Side-chain replacements in a minibinder against a PepSY-like protein

The target was a beta-lactamase-inhibitor-like PepSY-like domain-containing protein from Puia.

Target sequence: MKKLLGTLLAGLFCLAGVSTRAQVSGNTSILNVHAIGADAAAVRASRDFWSRVGEQKGEQWYKLQVGYQAEYTDGPVKGVYLYDKKGNWIYSILTYGEDRLPQEVRQLVRSTYYDFSINWVKEVSDAQNLVYVVHMESDKAWKEVAVQDGEMRVLHAFVK

Starting binder sequence: QEKEYTKTEILEFLKEMLKQLLEKIKNSKGEDDRDVDEMMDDAATVLEVLAFILENKKKRKKKK

Backbone model:
Amino acid sequence: MKKLLGTLLAGLFCLAGVSTRAQVSGNTSILNVHAIGADAAAVRASRDFWSRVGEQKGEQWYKLQVGYQAEYTDGPVKGVYLYDKKGNWIYSILTYGEDRLPQEVRQLVRSTYYDFSINWVKEVSDAQNLVYVVHMESDKAWKEVAVQDGEMRVLHAFVK
Amino acid sequence: QEKEYTKTEILEFLKEMLKQLLEKIKNSKGEDDRDVDEMMDDAATVLEVLAFILENKKKRKKKK
């Protein structure tokens, strides 16, 4: 975080526990789907979240100054959904391993970076876009690449 | 559903969010907060993704 690149901190995600406490602990008022009557925007966000995810349970809600964030873990998949103060969806991030990366994206990445192993993927979505951010590692380097519609670009690279 | 954010609107939203998260880190003093760190990392990732998307749109516009 400080002088460490944020990418490296994200690279340690798989061991970071999803915290239910946190950064909103002092002012947290939104925890679940029925913040009814007192906070209509939180209810709207939770309804939108449920419609997008279908059957999520045990998700944790955080109230931020800028809006609301839902987080969940479903087996090896972590989901993060961000909403504004009115309960409108802004974007989501799904984090998972190579086994859930679509084959065409995996083949593009592996054919170019054949001596790297894929550690995790962040699937970033907004209303109009879907981008895969692939974190990978070799004996000598880390790389993070973005993939969309067959286009690929290195976002970060670090020589160990 | 009612509002679809443009990339510019997402950028402005993320700048405000990052500002708030940085203030929280300064005020919390002491130990790192992994949830705040994760939220900052996620926001930074989305910012870089937005830049990547904009470059791709320029490339697709020049191609057929």
């Amino acid at each position: 975080m400080k002088k460490l690149l944020g990418t490296l901190l994200a690279g340690l995600f798989c061991l970071a526990g999803v915290s239910t406490r946190a950064q909103v602990s002092g002012n947290t008022s939104i925890l679940n789907v029925h913040a009814i009557g007192a906070d209509a925007a939180a209810v709207r966000a939770s309804r939108d979240f449920w419609s997008r995810v279908g059957e999520q349970k045990g998700e944790q809600w955080y109230k931020l100054q800028v809006g609301y964030q839902a987080e969940y873990t479903d087996g090896p998949v972590k989901g993060v959904y961000l909403y504004d103060k009115k309960g409108n969806w802004i974007y989501s991030i799904l984090t998972y391993g190579e086994d859930r990366l679509p084959q065409e994206v995996r083949q593009l990445v592996r054919s170019t970076y054949y001596d790297f192993s894929i550690n995790w993927v962040k699937e970033v979505s907004d209303a109009q876009n879907l981008v895969y951010v692939v974190h990978m590692e070799s004996d000598k380097a880390w790389k993070e690449v973005a993939v969309q519609d067959g286009e690929m670009r290195v976002l970060h690279a670090f020589v160990k | 559903q009612e509002k679809e954010y443009t990339k510019t609107e997402i950028l402005e939203f993320l700048k405000e969010m990052l500002k708030q998260l940085l203030e929280k880190i300064k005020n919390s003093k002491g130990e790192d907060d992994r949830d705040v760190d994760e939220m900052m990392d996620d926001a930074a990732t989305v910012l870089e993704v937005l830049a990547f998307i904009l470059e791709n749109k320029k490339k697709r516009k020049k191609k057929k």

All structures and binding outcomes described here were computed, and none was measured.

1. The starting binder served as the first reference and received p.Ile10Val/p.Glu38Arg/p.Asp41Leu. Ile10, in helix 1, had rested against target Ile90 and Asp126; in helix 2, Glu38 had paired with target Lys78 and Asp41 had grazed target Leu9. Predicted binding was essentially unchanged, and the reference was kept. Val10 retained only the Ile90 contact, while Arg38 formed a salt bridge with target Glu71 and a hydrogen bond with target Tyr62. This patch seemed to offer a partner for either charge.

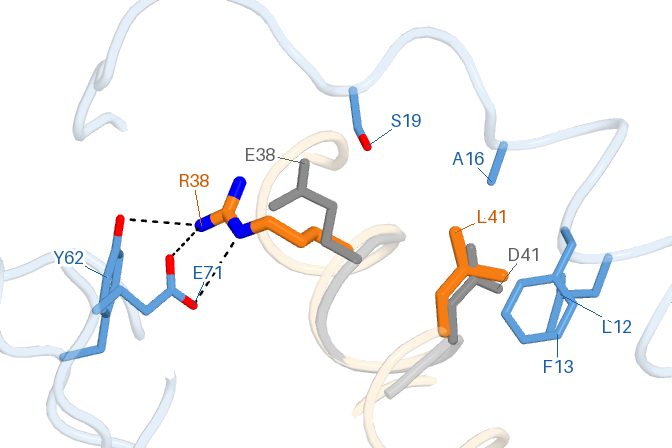
Binder replacements p.Glu38Arg/p.Asp41Leu near target Leu12, Tyr62 and Glu71, with the old binder overlaid on the new pose, old side chains gray, new ones orange and target residues blue. Here and below, any dashes link polar atoms that lie close in one sampled model; the text follows the consensus of the predictions, so the two can differ.

2. The replacement p.Leu14Val shortened a helix 1 residue that lay against target Tyr91. The variant was predicted to bind more tightly and became the reference. Val14 only skimmed Tyr91, and the binder shifted, its Gln20 now bonding to the backbone of target Gln65 and its Phe13 leaving target Val66 and Leu82. These contacts did not readily explain the gain.

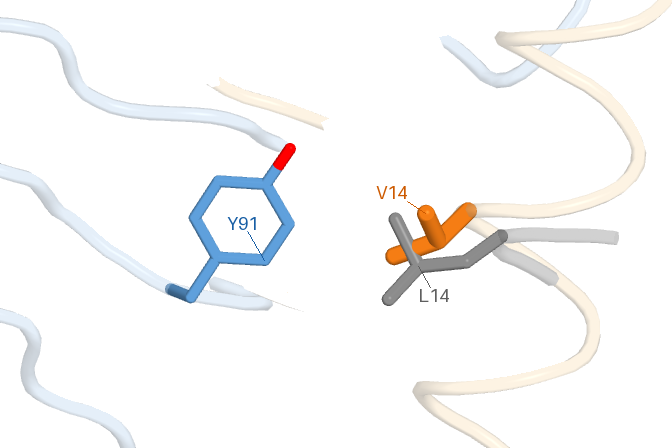
Binder replacement p.Leu14Val beside target Tyr91.

3. In p.Glu16Ala/p.Ala44Ile, the helix 1 glutamate had touched target Val66, whereas the helix 2 alanine had no stable partner. The modelled interaction became much weaker. Ala16 scarcely reached Val66, Ile44 found no partner, and binder Met17 lost target Leu64 and Val66. Either the shorter side chain or the added bulk may have displaced helix 1.

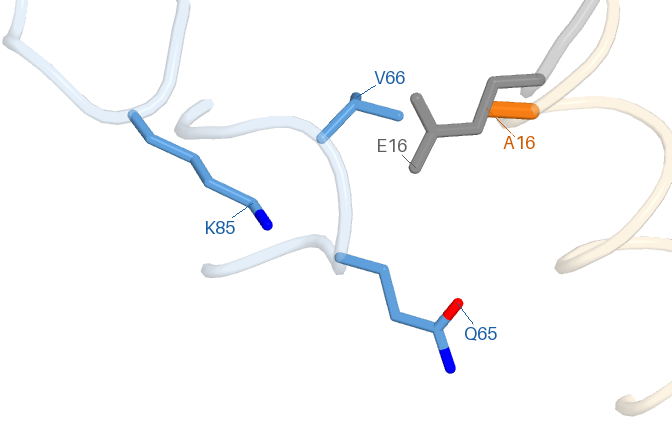
Binder replacement p.Glu16Ala with target Gln65, Val66 and Lys85.

4. The pair p.Phe13Asn/p.Asp35Val altered a helix 1 ring seated on target Asp84 and Ile90 and a helix 2 aspartate that brushed target Tyr62. It was expected to hurt binding severely. The variant could not be placed reliably on the target. Exchanging a large nonpolar ring for a small amide was a plausible cause, although the two replacements were not separated.

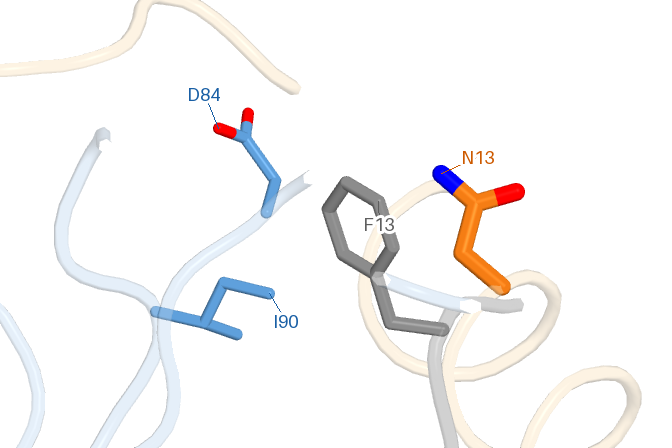
Binder replacement p.Phe13Asn, overlaid on the reference pose, with target Asp84 and Ile90.

5. The next variant carried p.Glu2Ile/p.Met39Phe/p.Ala43Leu. Glu2, in the N-terminal loop, had paired with target Arg52 while lying near target Asp48. In helix 2, Met39 had contacted target Ile30, Tyr62 and Leu64, and Ala43 had no steady contact. Predicted binding was far weaker, and no dependable pose emerged. Two bulkier residues one turn apart may have crowded the helix face, though the missing salt bridge could also have mattered.

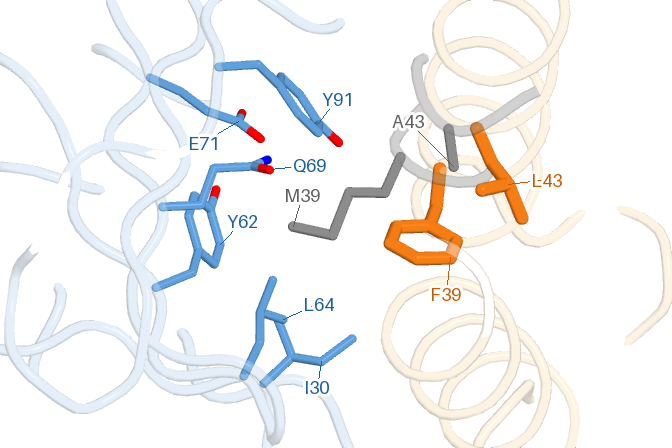
Binder replacements p.Met39Phe/p.Ala43Leu, overlaid on the reference pose, with target Ile30, Tyr62, Leu64 and Tyr91.

6. With p.Phe13Leu/p.Lys63Arg, the ring against target Asp84 and Ile90 was replaced along with a tail lysine that had paired with target Glu151. The modelled interaction weakened greatly, leaving the binder's placement uncertain. Because arginine preserves the positive charge, suspicion fell on position 13, where a nonpolar side chain without the ring's broad surface may have been insufficient.

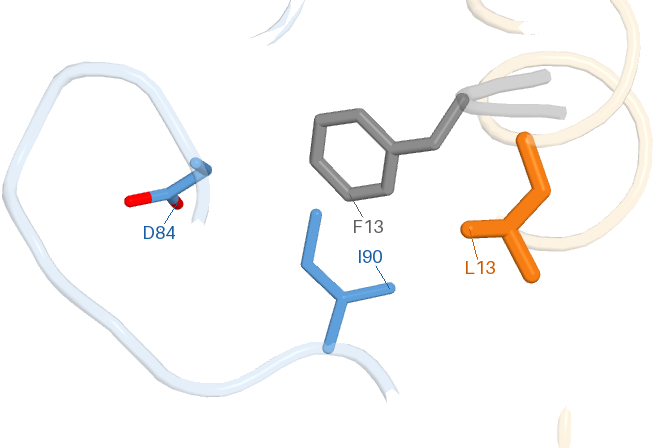
Binder replacement p.Phe13Leu, overlaid on the reference pose, with target Asp84 and Ile90.

7. Two positive charges were removed by p.Lys3Gln/p.Arg60Met. Loop residue Lys3 had leaned on target Asn88, and Arg60, late in helix 2, had just reached target Asp149. This variant was predicted to bind much more weakly. Met60 stayed marginal, Gln3 had no stable contact, and binder Tyr5 lost its hydrogen bond to target Asp84 and its packing with target Ile90. The pattern suggested an unseated N-terminal loop, without establishing which replacement was responsible.

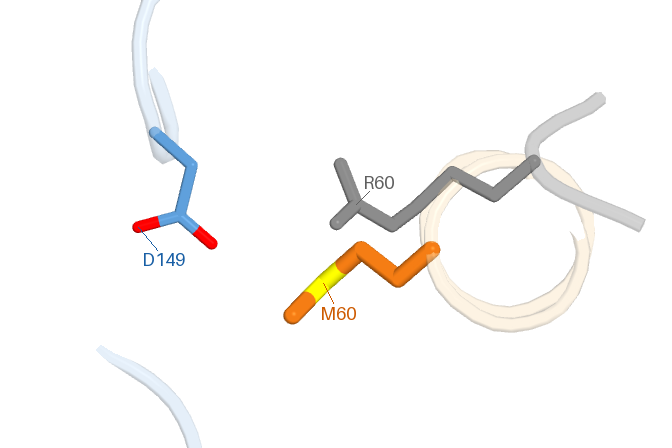
Binder replacement p.Arg60Met near target Asp149, with the old binder overlaid on the new pose.

8. The combination p.Ile10Asn/p.Glu16Tyr/p.Asp35Ile involved both helices. On the target, Ile10 had touched Ile90 and Asp126, Glu16 had touched Val66, and Asp35 had grazed Tyr62. Together the replacements were expected to hurt greatly. No trustworthy pose was obtained, so the cause remained open; a polar amide in place of nonpolar Ile10 was one candidate.

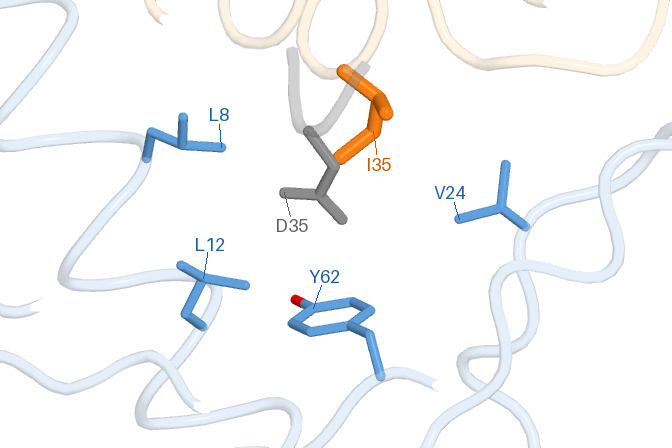
Binder replacement p.Asp35Ile, overlaid on the reference pose, with target Leu8, Leu12, Val24 and Tyr62.

9. Late in helix 2, p.Phe52Trp/p.Ile53Leu/p.Asn56Lys changed three residues facing the target's strands. There Phe52 had covered target Val131, Ala146, Val147, Gln148 and Arg153, Ile53 had met target Asn129 and Val131, and Asn56 had bonded to target Gln148 and touched target Glu151. The modelled interaction grew stronger, and all three were carried forward. Trp52 left Val131 but added target Glu151 and Met152, Leu53 kept the same partners, and Lys56 retained the hydrogen bond while forming a salt bridge with Glu151. The wider ring and complementary charge may both have contributed.

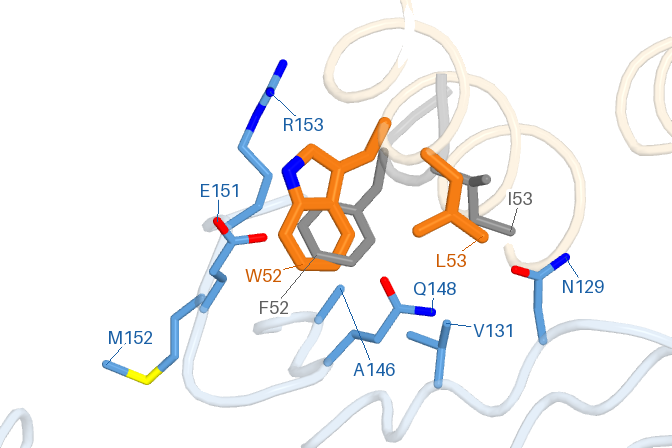
Binder replacements p.Phe52Trp/p.Ile53Leu with target Asn129, Val131, Gln148, Glu151, Met152 and Arg153.

10. At the binder's N terminus, p.Gln1Glu replaced a residue in faint contact with target Arg44 and Asn88. It was expected neither to help nor to hurt, and the reference stood. Glu1 only brushed Arg44, probably too loosely for the opposite charges to matter.

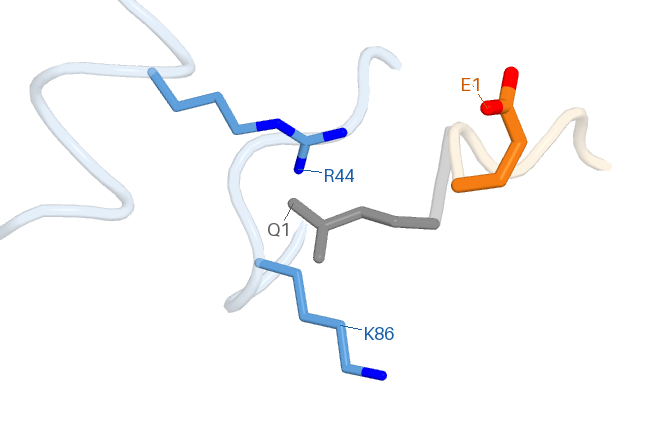
Binder replacement p.Gln1Glu near target Arg44 and Lys86.

11. In helix 1, p.Met17Arg changed a side chain nestled against target Val66 and Leu82. The variant was predicted to bind more weakly. Arg17 lay against target Leu64 instead, and binder Met39 lost its contact with that residue. A charged guanidinium group was probably a poor match for this nonpolar patch.

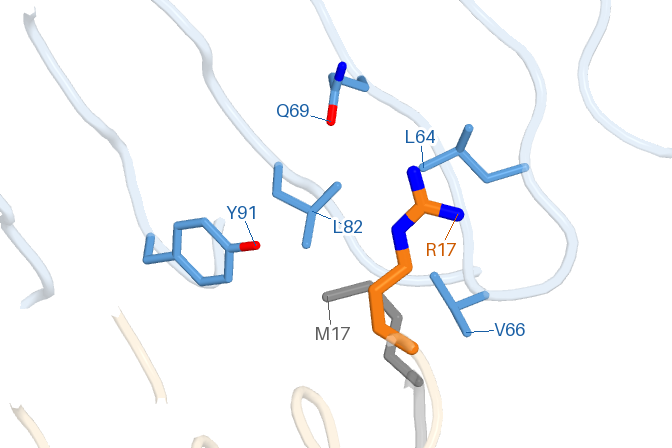
Binder replacement p.Met17Arg among target Leu64, Val66, Gln69, Leu82 and Tyr91.

12. The loop replacement p.Tyr5Val concerned a residue that had hydrogen-bonded to target Asp84 and rested on both Asp84 and target Ile90. The modelled interaction became far weaker. Val5 kept only Ile90, while binder Lys3 and Glu4 lost target Asn88 and Ala127, respectively. Tyrosine's reach and hydroxyl, both absent from valine, apparently helped position the whole loop.

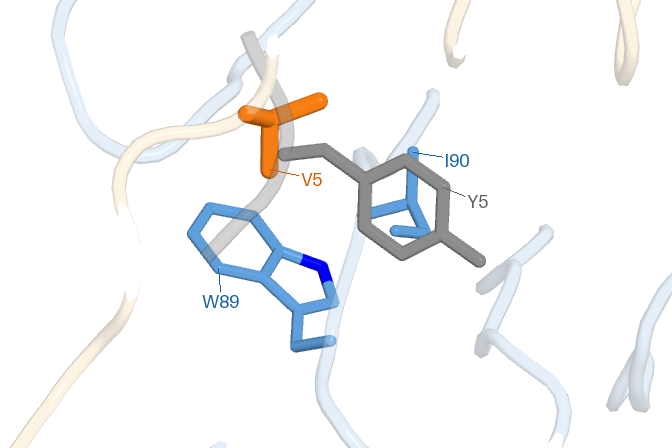
Binder replacement p.Tyr5Val near target Trp89 and Ile90, with the old binder overlaid on the new pose.

13. Helix 2 next received p.Val36Asn/p.Asp42Phe. Val36 had no lasting target contact, whereas Asp42 had touched target Ile93 and formed a salt bridge with target Lys122. The pair was expected to hurt substantially. Phe42 met target Val80 and Ile93, and Asn36 remained unengaged. The new packing probably failed to repay the lost charge pair, although asparagine might also have unsettled the helix.

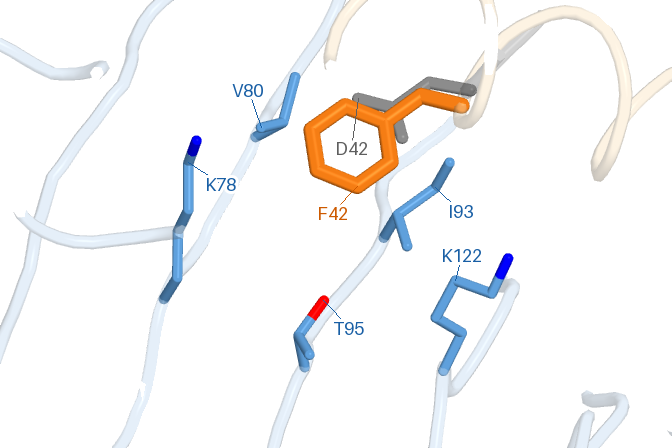
Binder replacement p.Asp42Phe with target Lys78, Val80, Ile93 and Lys122.

14. Also in helix 2, p.Arg34Leu/p.Trp52Ile replaced an arginine without a steady partner and the tryptophan spanning target Ala146 to Gln148 and Glu151 to Arg153. Weaker binding was predicted. Ile52 reached only target Arg153 and Leu155, and Leu34 hardly met target Thr20. A compact branched side chain seemed unable to cover the strands as a flat ring had.

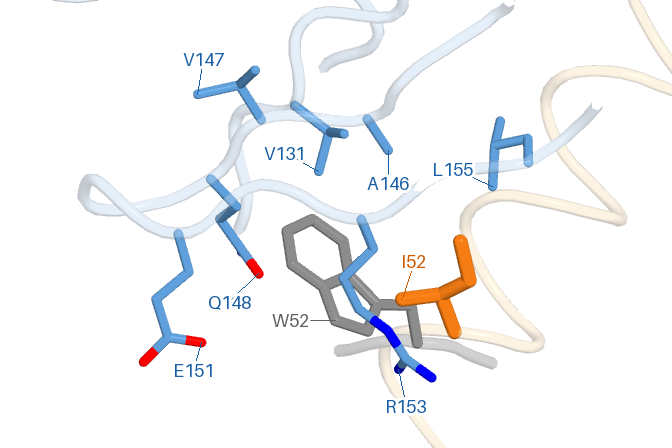
Binder replacement p.Trp52Ile with target Ala146, Gln148, Glu151, Arg153 and Leu155.

15. The variant p.Asp35Val/p.Leu50Tyr altered two lightly engaged helix 2 residues: Asp35 had skimmed target Gln23 and Ser25, and Leu50 target Asp126. The replacements were expected to help, and this variant became the reference. Val35 settled against target Val24 and Tyr62, while Tyr50 both touched and hydrogen-bonded to Asp126. Either fuller contact could have explained the gain. The tolerance of Val35 here also pointed to p.Phe13Asn as the likelier problem in variant 4.

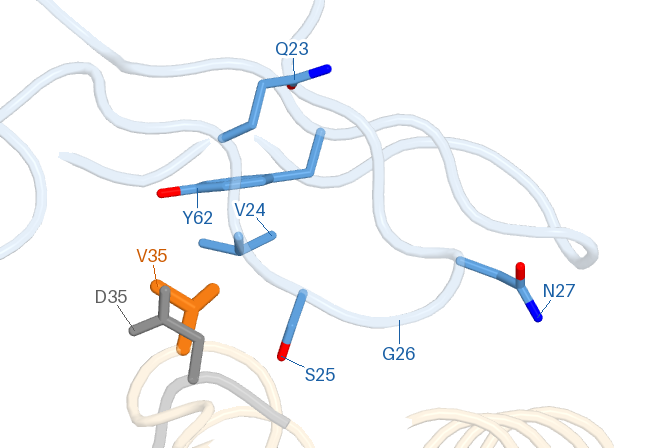
Binder replacement p.Asp35Val with target Gln23, Val24, Ser25 and Tyr62.

16. In p.Ile10Ser/p.Tyr50Ile, both original residues had contacted target Asp126, Ile10 also touching target Tyr91 and Tyr50 supplying a hydrogen bond. The variant was predicted to bind far more weakly and was not retained. Neither new residue held a steady contact, and binder Glu4 lost target Ala127 and Gln128. Releasing Asp126 from both helices may have loosened the hold on the adjoining target loop.

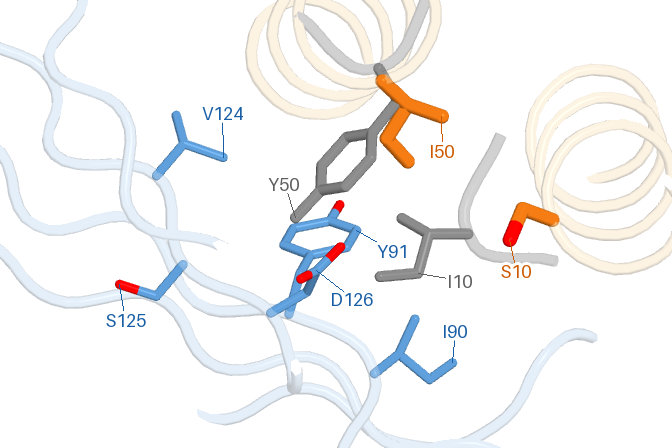
Binder replacements p.Ile10Ser/p.Tyr50Ile with target Ile90, Tyr91, Val124, Ser125 and Asp126.

The best design overall was variant 15, which had accumulated p.Leu14Val/p.Asp35Val/p.Leu50Tyr/p.Phe52Trp/p.Ile53Leu/p.Asn56Lys. It was predicted to bind far more tightly than the starting binder, with a confidently modelled interface.

Final binder sequence: QEKEYTKTEILEFVKEMLKQLLEKIKNSKGEDDRVVDEMMDDAATVLEVYAWLLEKKKKRKKKK

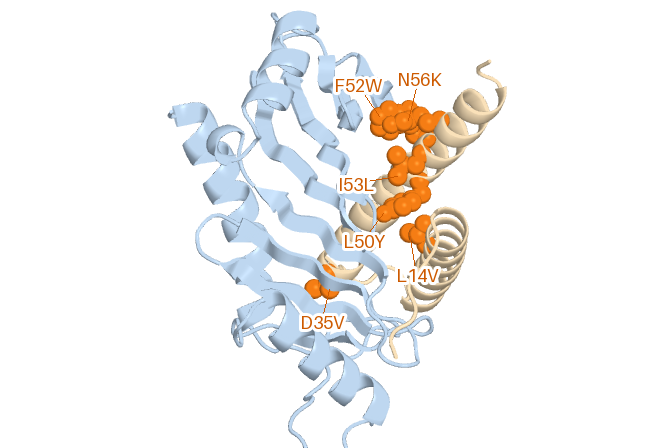
The whole final complex, with the target pale blue, the binder pale orange and side chains differing from the start shown as orange spheres.

Taken together, the predictions favored aromatic and aliphatic packing across the target's strands and loops, supported by matched polar contacts. Single replacements gave the clearest evidence: tyrosine over valine at binder position 5, against target Asp84 and Ile90; methionine over arginine at 17, against target Val66 and Leu82; and valine over leucine at 14. Combined replacements suggested, less certainly, a nonpolar residue at binder position 10, phenylalanine at 13, valine at 35 and a flexible methionine at 39. Farther along helix 2, they favored Asp42 opposite target Lys122, Tyr50 bonded to target Asp126, a broad ring at 52 over the strands bearing target Gln148 and Arg153, and Lys56 opposite target Glu151. The predictions argued against shrinking the binder's aromatic residues, putting polar groups at positions 10, 13 or 17, trading the Asp42 salt bridge for bulk, or disturbing the N-terminal loop around Lys3 and Tyr5.